# Reading a minibinder's interface with a bacterial DNA methyltransferase

Our starting design is a 63-residue minibinder that lays two helices against a bacterial methylated-DNA--protein-cysteine methyltransferase. Every structure and outcome here is computed, and none comes from an assay.

Target sequence: MLYKKFVSPIGVLTIFSSGKGICRIDFENEESVLEEFEEGSKFYIEECIRQLDLYFRKKLKKFDLKLDVYGTEFQKAVWNEVFNIPYGVVRTYGQIAKLIGKPNAQRAVGQALNKNPIPIVIPCHRVIGSNGSLTGFGGGIEIKKFLLRHEGVEVH

Starting design: MVTAERVHEEFVRLLRKARKGIDTPEERALYEFLWDIVEKFYAGQEEEAMREFRESRFYGMVQ

A model of the two together, with the target as the first chain:
């Protein structure tokens, strides 16, 4: 279990890997629990950092990384569907709920996205309220605004 | 002389304050200005961005 810090335009990100792939990204000022992780980098972390750097430089629009995601079957269904939202495109919570076959579960979809372990790579920032609301992002509204504006999406 | 690194650090400092909801109106204005500057740093336009910063009303607001 490894971690490494990466300087980004939105502050220092902490990137975590298992022996199977990337398992977590923390934003700056999150209380990162490092107890079972060593500082270091191997293929998974180095490749993630390379792609994050390209993303912030507007040279990468789709991540191609090995992920090791833990969660309930519902959470994984949500995160898998969200992963398919293209760069610069948004979906509503209701649209995601419909796509996973649970059309009345938009609040539960929001809760799953708030618990997204690998933000940016699993692009939960691309999911918004039907009225344009930016709530429900685990990194907070300012980071969500940054990521959407970075991708060319107008935000208020 | 203010460096690009210092400008980037100031943006991140202001972003932290904005995330906590404790930025002043003046700090919010600087934050919004530096947002465009930092985007230009990452777009490979650092020299142009620093020229814009030095020519702006915000120049004296970054240490």

On the binder's first helix, F11 and L15 meet the target's nonpolar F146, I10 and I143, while R16 and R19 reach its loops. The second helix sets W35 against target K145, F146 and R149, with salt bridges nearby, and Y42 against target P9, F56 and R57. Mutations always belong to the binder and are made on the running best.

## Step 1

Q: Does L to Y at position 15 make the binder stick better?

A: No, predicted binding is far worse. L15 nestles against target I10 and I143, whereas the tyrosine variant cannot be placed reliably. A larger ring with a polar tip probably fits this nonpolar spot poorly. We keep the start.

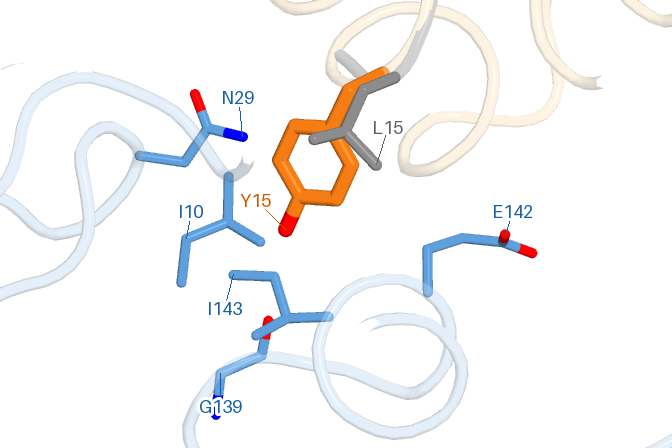
L to Y at position 15, with the old side chain gray, the new one orange and target residues, including I10 and I143, blue. Only one of the repeated predictions is pictured each time, with dashes for its possible hydrogen bonds; the text follows the consensus of the predictions, so the two can differ.

## Step 2

Q: Briefly: Y to W at position 42, and binding?

A: The prediction improves, and W42 is carried forward. Tryptophan keeps the contacts with target P9, F56 and R57 and adds S8, perhaps because its broader ring covers more surface. Binder H8 also gains contact with target P9, including a hydrogen bond to its backbone.

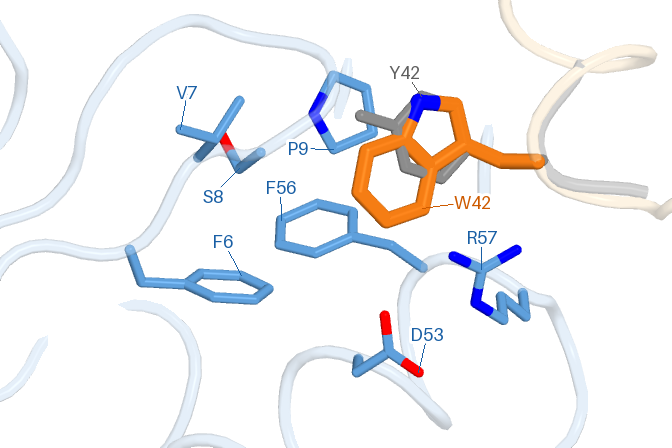
Y to W at position 42, beside target S8, P9, F56 and R57.

## Step 3

Q: Is R to K at position 16 predicted to improve on the running best?

A: No, they are roughly equal, so R16 stays. Lysine preserves the salt bridge to target E28 and lies against E28 and N29. Either positive side chain seems to serve.

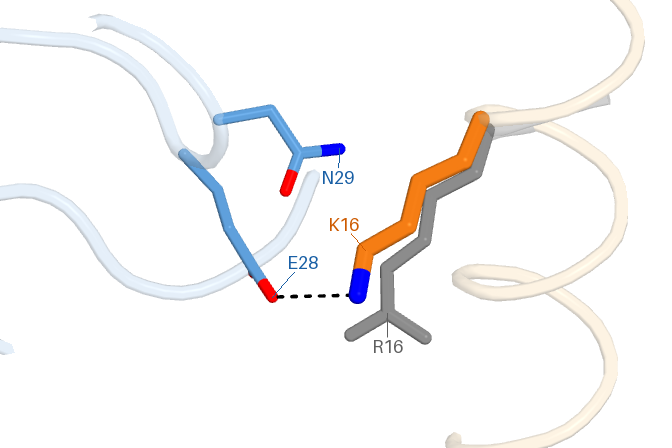
R to K at position 16, near target E28 and N29.

## Step 4

Q: With W to V at position 42 and A to W at position 43, is binding tightened or loosened?

A: Greatly loosened, by the prediction, and both are dropped. W42 covers a broad patch while A43 only grazes target R57, and the variant has no dependable placement. Moving the bulk along the helix may both empty the patch and crowd its edge.

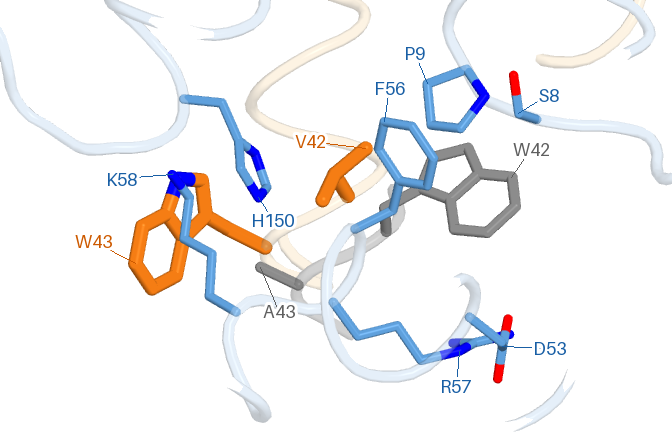
W to V at position 42 and A to W at position 43, near target P9, F56, R57 and K58.

## Step 5

Q: How does a variant with R to G at position 19, E to D at position 32 and V to I at position 38 stack up?

A: Far behind the running best in predicted binding, so we discard it. Beforehand, R19 hydrogen-bonds to the target backbone at E28 and G139, V38 touches target P9, and E32 has no steady partner. Afterwards, no convincing complex emerges. Glycine removes arginine's reach and can destabilise a helix, making it a suspect, though its effect is not isolated.

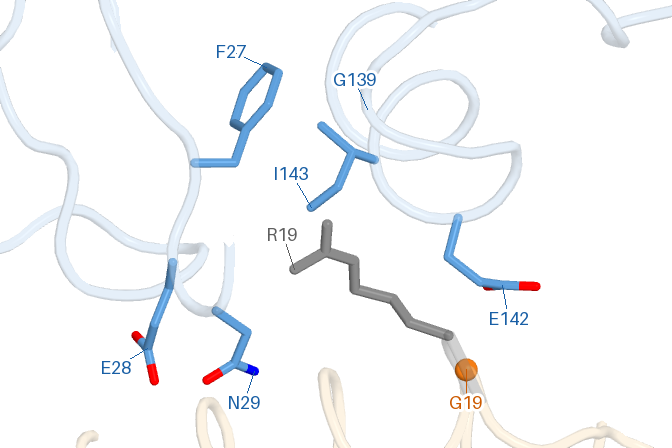
R to G at position 19, laid onto the earlier design's pose near target E28, G139, E142 and I143.

## Step 6

Q: How would you characterise A to L at position 18, R to V at position 19 and R to E at position 28?

A: Severely impaired binding in the model, and none is kept. L18 and V19 touch target E142, but R19's hydrogen bonds disappear. Target E142 also loses its salt bridge with binder R28 and its hydrogen bond with binder Y31. Removing two positive charges and adding a negative one plausibly suits this acidic spot badly.

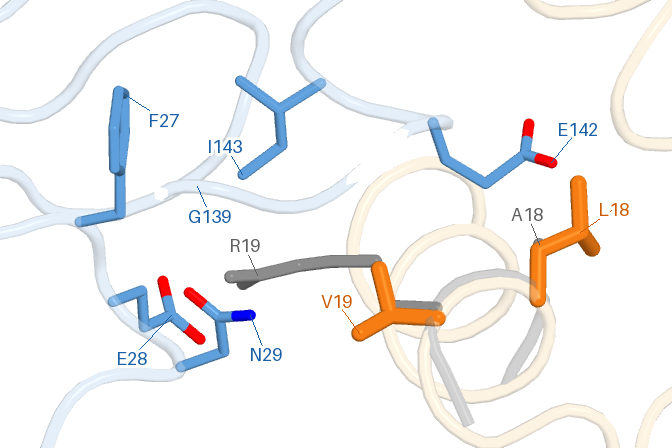
R to V at position 19 and A to L at position 18, near target E28, G139 and E142.

## Step 7

Q: Do R to N at position 16 and E to T at position 39 make the binder stick better?

A: Yes, predicted binding improves, and both join the running best. N16 holds target E28 by a hydrogen bond in place of a salt bridge. T39 merely brushes target F146, giving up glutamate's bonds to target K58 and H150. These thinner contacts do not explain the gain.

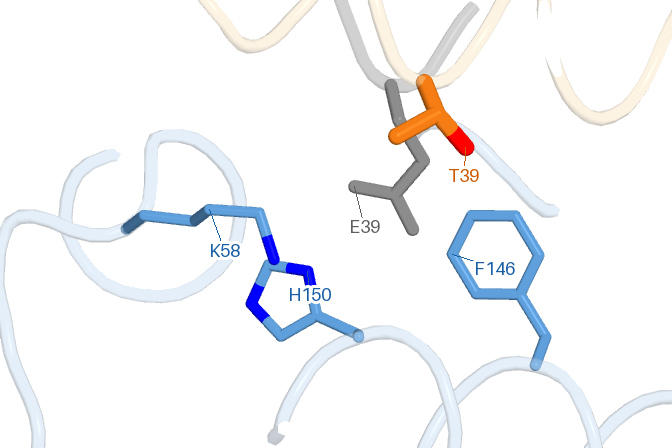
E to T at position 39, beside target K58, F146 and H150.

## Step 8

Q: Briefly: N to S at position 16 with R to K at position 19, and binding?

A: The pair impairs predicted binding, so N16 and R19 stay. Serine loses the hydrogen bond to target E28. Lysine still lies against target E142 and I143 but lacks arginine's bond to the E28 backbone. Either loss could matter.

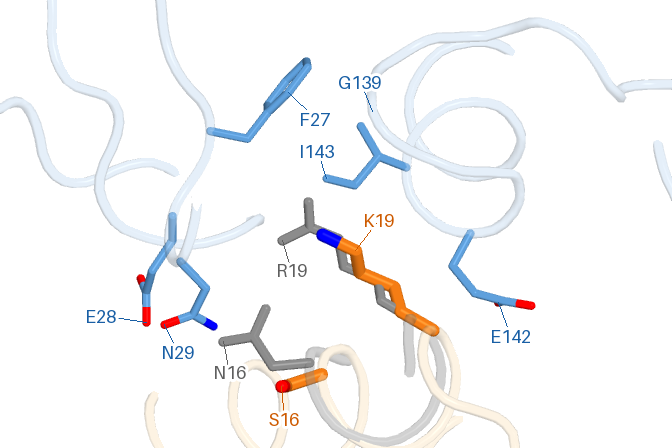
R to K at position 19 and N to S at position 16, near target E28, N29, E142 and I143.

## Step 9

Q: Are R to Q at position 19 and W to T at position 42 predicted to be an improvement?

A: No, a long way backward, and neither is kept. Q19 finds backbone hydrogen bonds at target G139, I141 and E142, but little T42 retains only P9 from tryptophan's patch. Binder N16 and R28 also lose their bonds to the target. The new hydrogen bonds apparently cannot repay these losses.

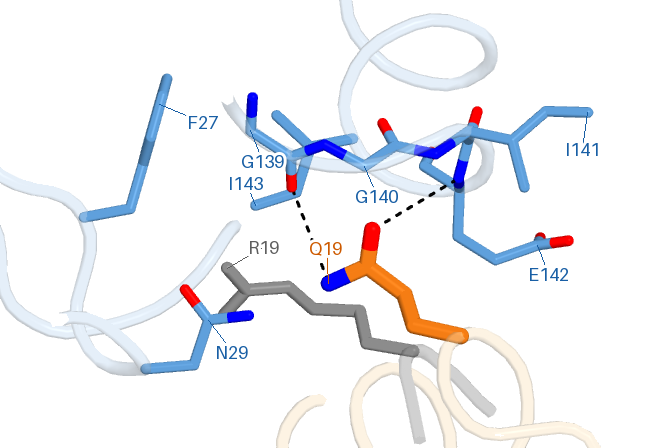
R to Q at position 19, beside target G139, G140, I141 and E142.

## Step 10

Q: With N to R at position 16, W to M at position 35 and T to I at position 39, is binding tightened or loosened?

A: Tightened, the model suggests, and this becomes the running best. R16 restores the salt bridge to target E28, and M35 keeps tryptophan's contacts with target K145, F146 and R149. I39 rests against target F146, R149 and H150, where threonine hardly reaches. Binder E32 also gains a salt bridge to target K145, although some like charges draw closer. Fuller nonpolar packing may help, but no mutation earns the credit alone.

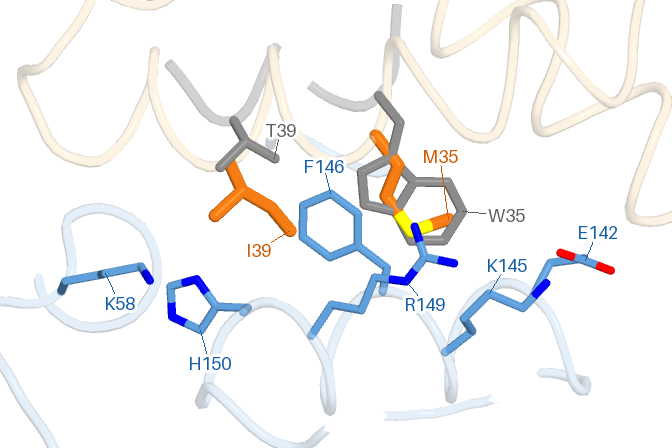
W to M at position 35 and T to I at position 39, near target K145, F146, R149 and H150.

## Step 11

Q: How does H to V at position 8 with T to S at position 24 stack up?

A: Behind the running best in predicted binding, so both are dropped. Valine's side chain cannot make histidine's hydrogen bond to the target P9 backbone, and binder V38 loses its P9 contact too. Position 24 sits in a loop with no lasting target contact either way, so position 8 is the likelier cause.

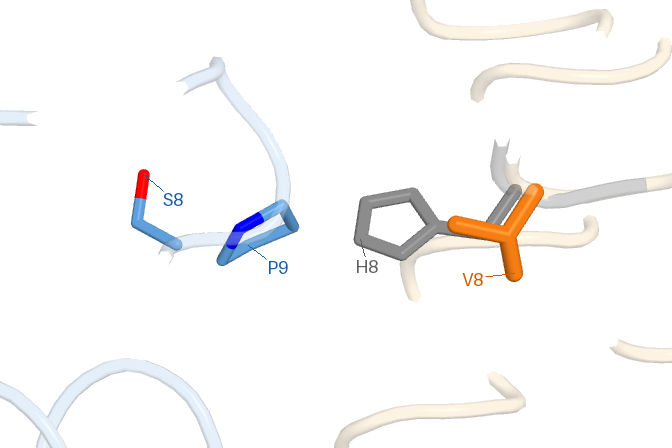
H to V at position 8, beside target S8 and P9.

## Step 12

Q: How would you characterise F to L at position 11 with E to Q at position 32?

A: Impaired binding, as computed, and we keep neither. L11 still meets target F146, though without an aromatic ring. Neutral Q32 only skims target K145 and R149, where glutamate forms salt bridges. The ring, the charge or both may be missed.

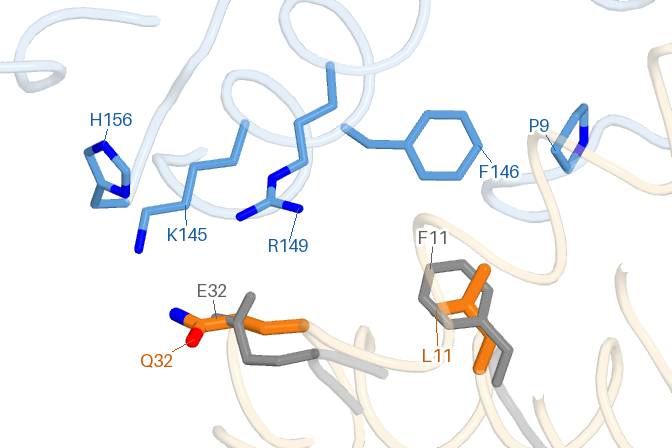
E to Q at position 32 and F to L at position 11, near target K145, F146 and R149.

## Step 13

Q: Does D to A at position 36 make the binder stick better?

A: No, predicted binding stays about level, and D36 remains. Alanine gives up the salt bridge to target R149. That bridge seems dispensable, perhaps because binder E32 also pairs with R149.

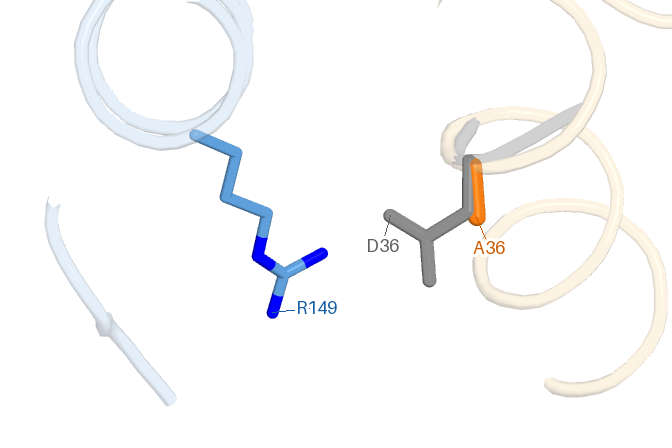
D to A at position 36, beside target R149.

## Step 14

Q: Briefly: H to I at position 8, I to W at position 39 and A to I at position 43, and binding?

A: They sharply impair predicted binding and are set aside. H8, I39 and A43 meet target P9, F146 and K58 respectively, but the variant's position is too uncertain to read contacts from. A lost hydrogen bond and crowding along the second helix are both plausible.

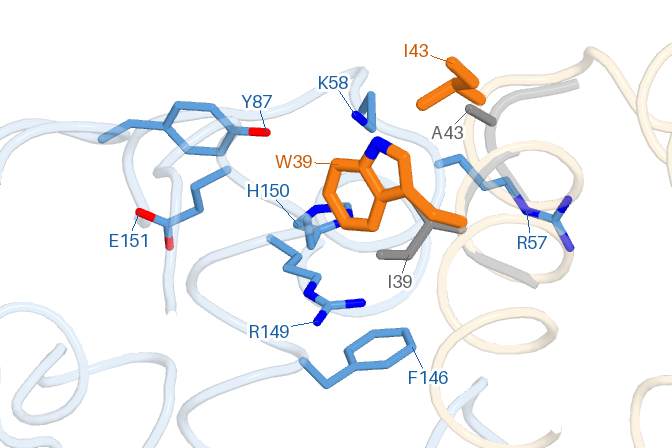
I to W at position 39 and A to I at position 43, laid onto the earlier design's pose near target K58, F146 and H150.

## Step 15

Q: Are D to L at position 23, W to Y at position 42 and A to S at position 43 predicted to be an improvement?

A: No, roughly equal, so the running best stands. Loop position 23 stays clear of the target, and S43 keeps alanine's contact with target K58. Y42 holds target P9 and F56 but loses S8 and R57. The contacts do not explain why tyrosine keeps pace here yet trails in step 2.

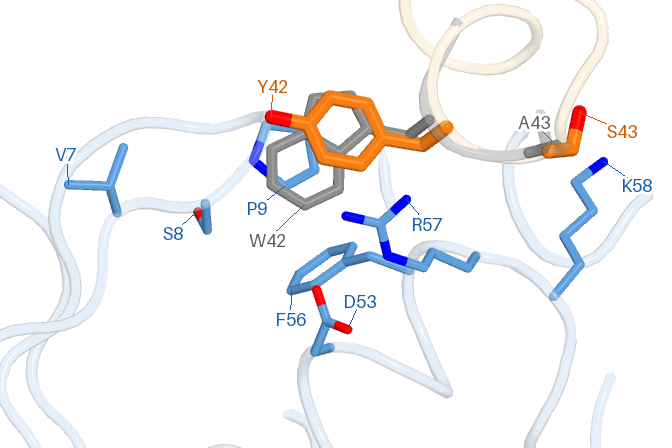
W to Y at position 42 and A to S at position 43, near target P9, F56, R57 and K58.

## Step 16

Q: With F to V at position 11, V to F at position 12 and W to I at position 42, is binding tightened or loosened?

A: Much loosened in the model, and all are discarded. The rings facing target F146 and F56 are gone, while a new one appears where V12 lightly touches target P9 and G11. With no trustworthy arrangement to inspect, we can only suspect lost packing and crowding.

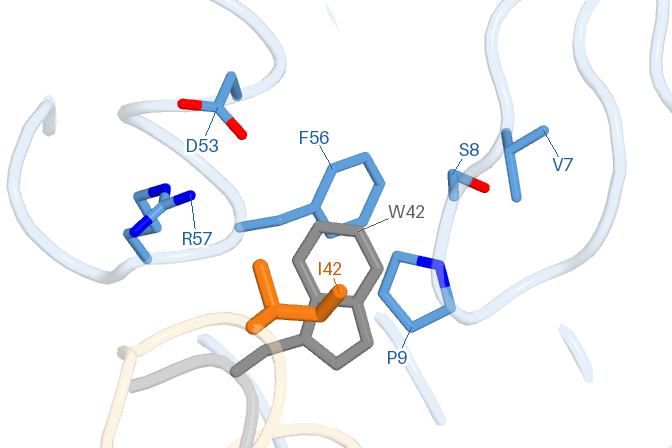
W to I at position 42, beside target S8, P9, F56 and R57.

## What this target wants

The overall best comes from step 10 and is predicted to bind far better than the start. It carries W to M at position 35, E to I at position 39 and Y to W at position 42.

Final design: MVTAERVHEEFVRLLRKARKGIDTPEERALYEFLMDIVIKFWAGQEEEAMREFRESRFYGMVQ

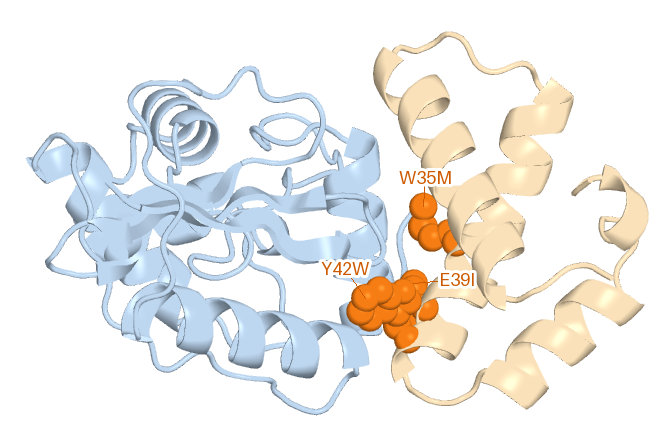
The final complex, with the target pale blue, the binder pale orange and side chains that differ from the start as orange spheres.

The predictions favor a nonpolar centre: binder L15 against target I10 and I143, with binder F11, M35, V38 and I39 around target F146. They favor a large aromatic at position 42, over target P9 and F56. Tryptophan wins the direct comparison, though tyrosine can serve.

Around that centre, they favor H8 and R19 for hydrogen bonds to target loop backbone, R28 opposite target E142, and E32 opposite target K145 and R149, although this evidence comes from combined mutations. Position 16 accepts arginine, lysine or asparagine facing target E28, and the salt bridge at position 36 appears optional.

The predictions argue against tyrosine at position 15. Judging from combined mutations, they also discourage replacing H8 or R19, putting a small branched residue at position 42, and crowding the second helix with tryptophan at position 39 or a bulky residue at position 43.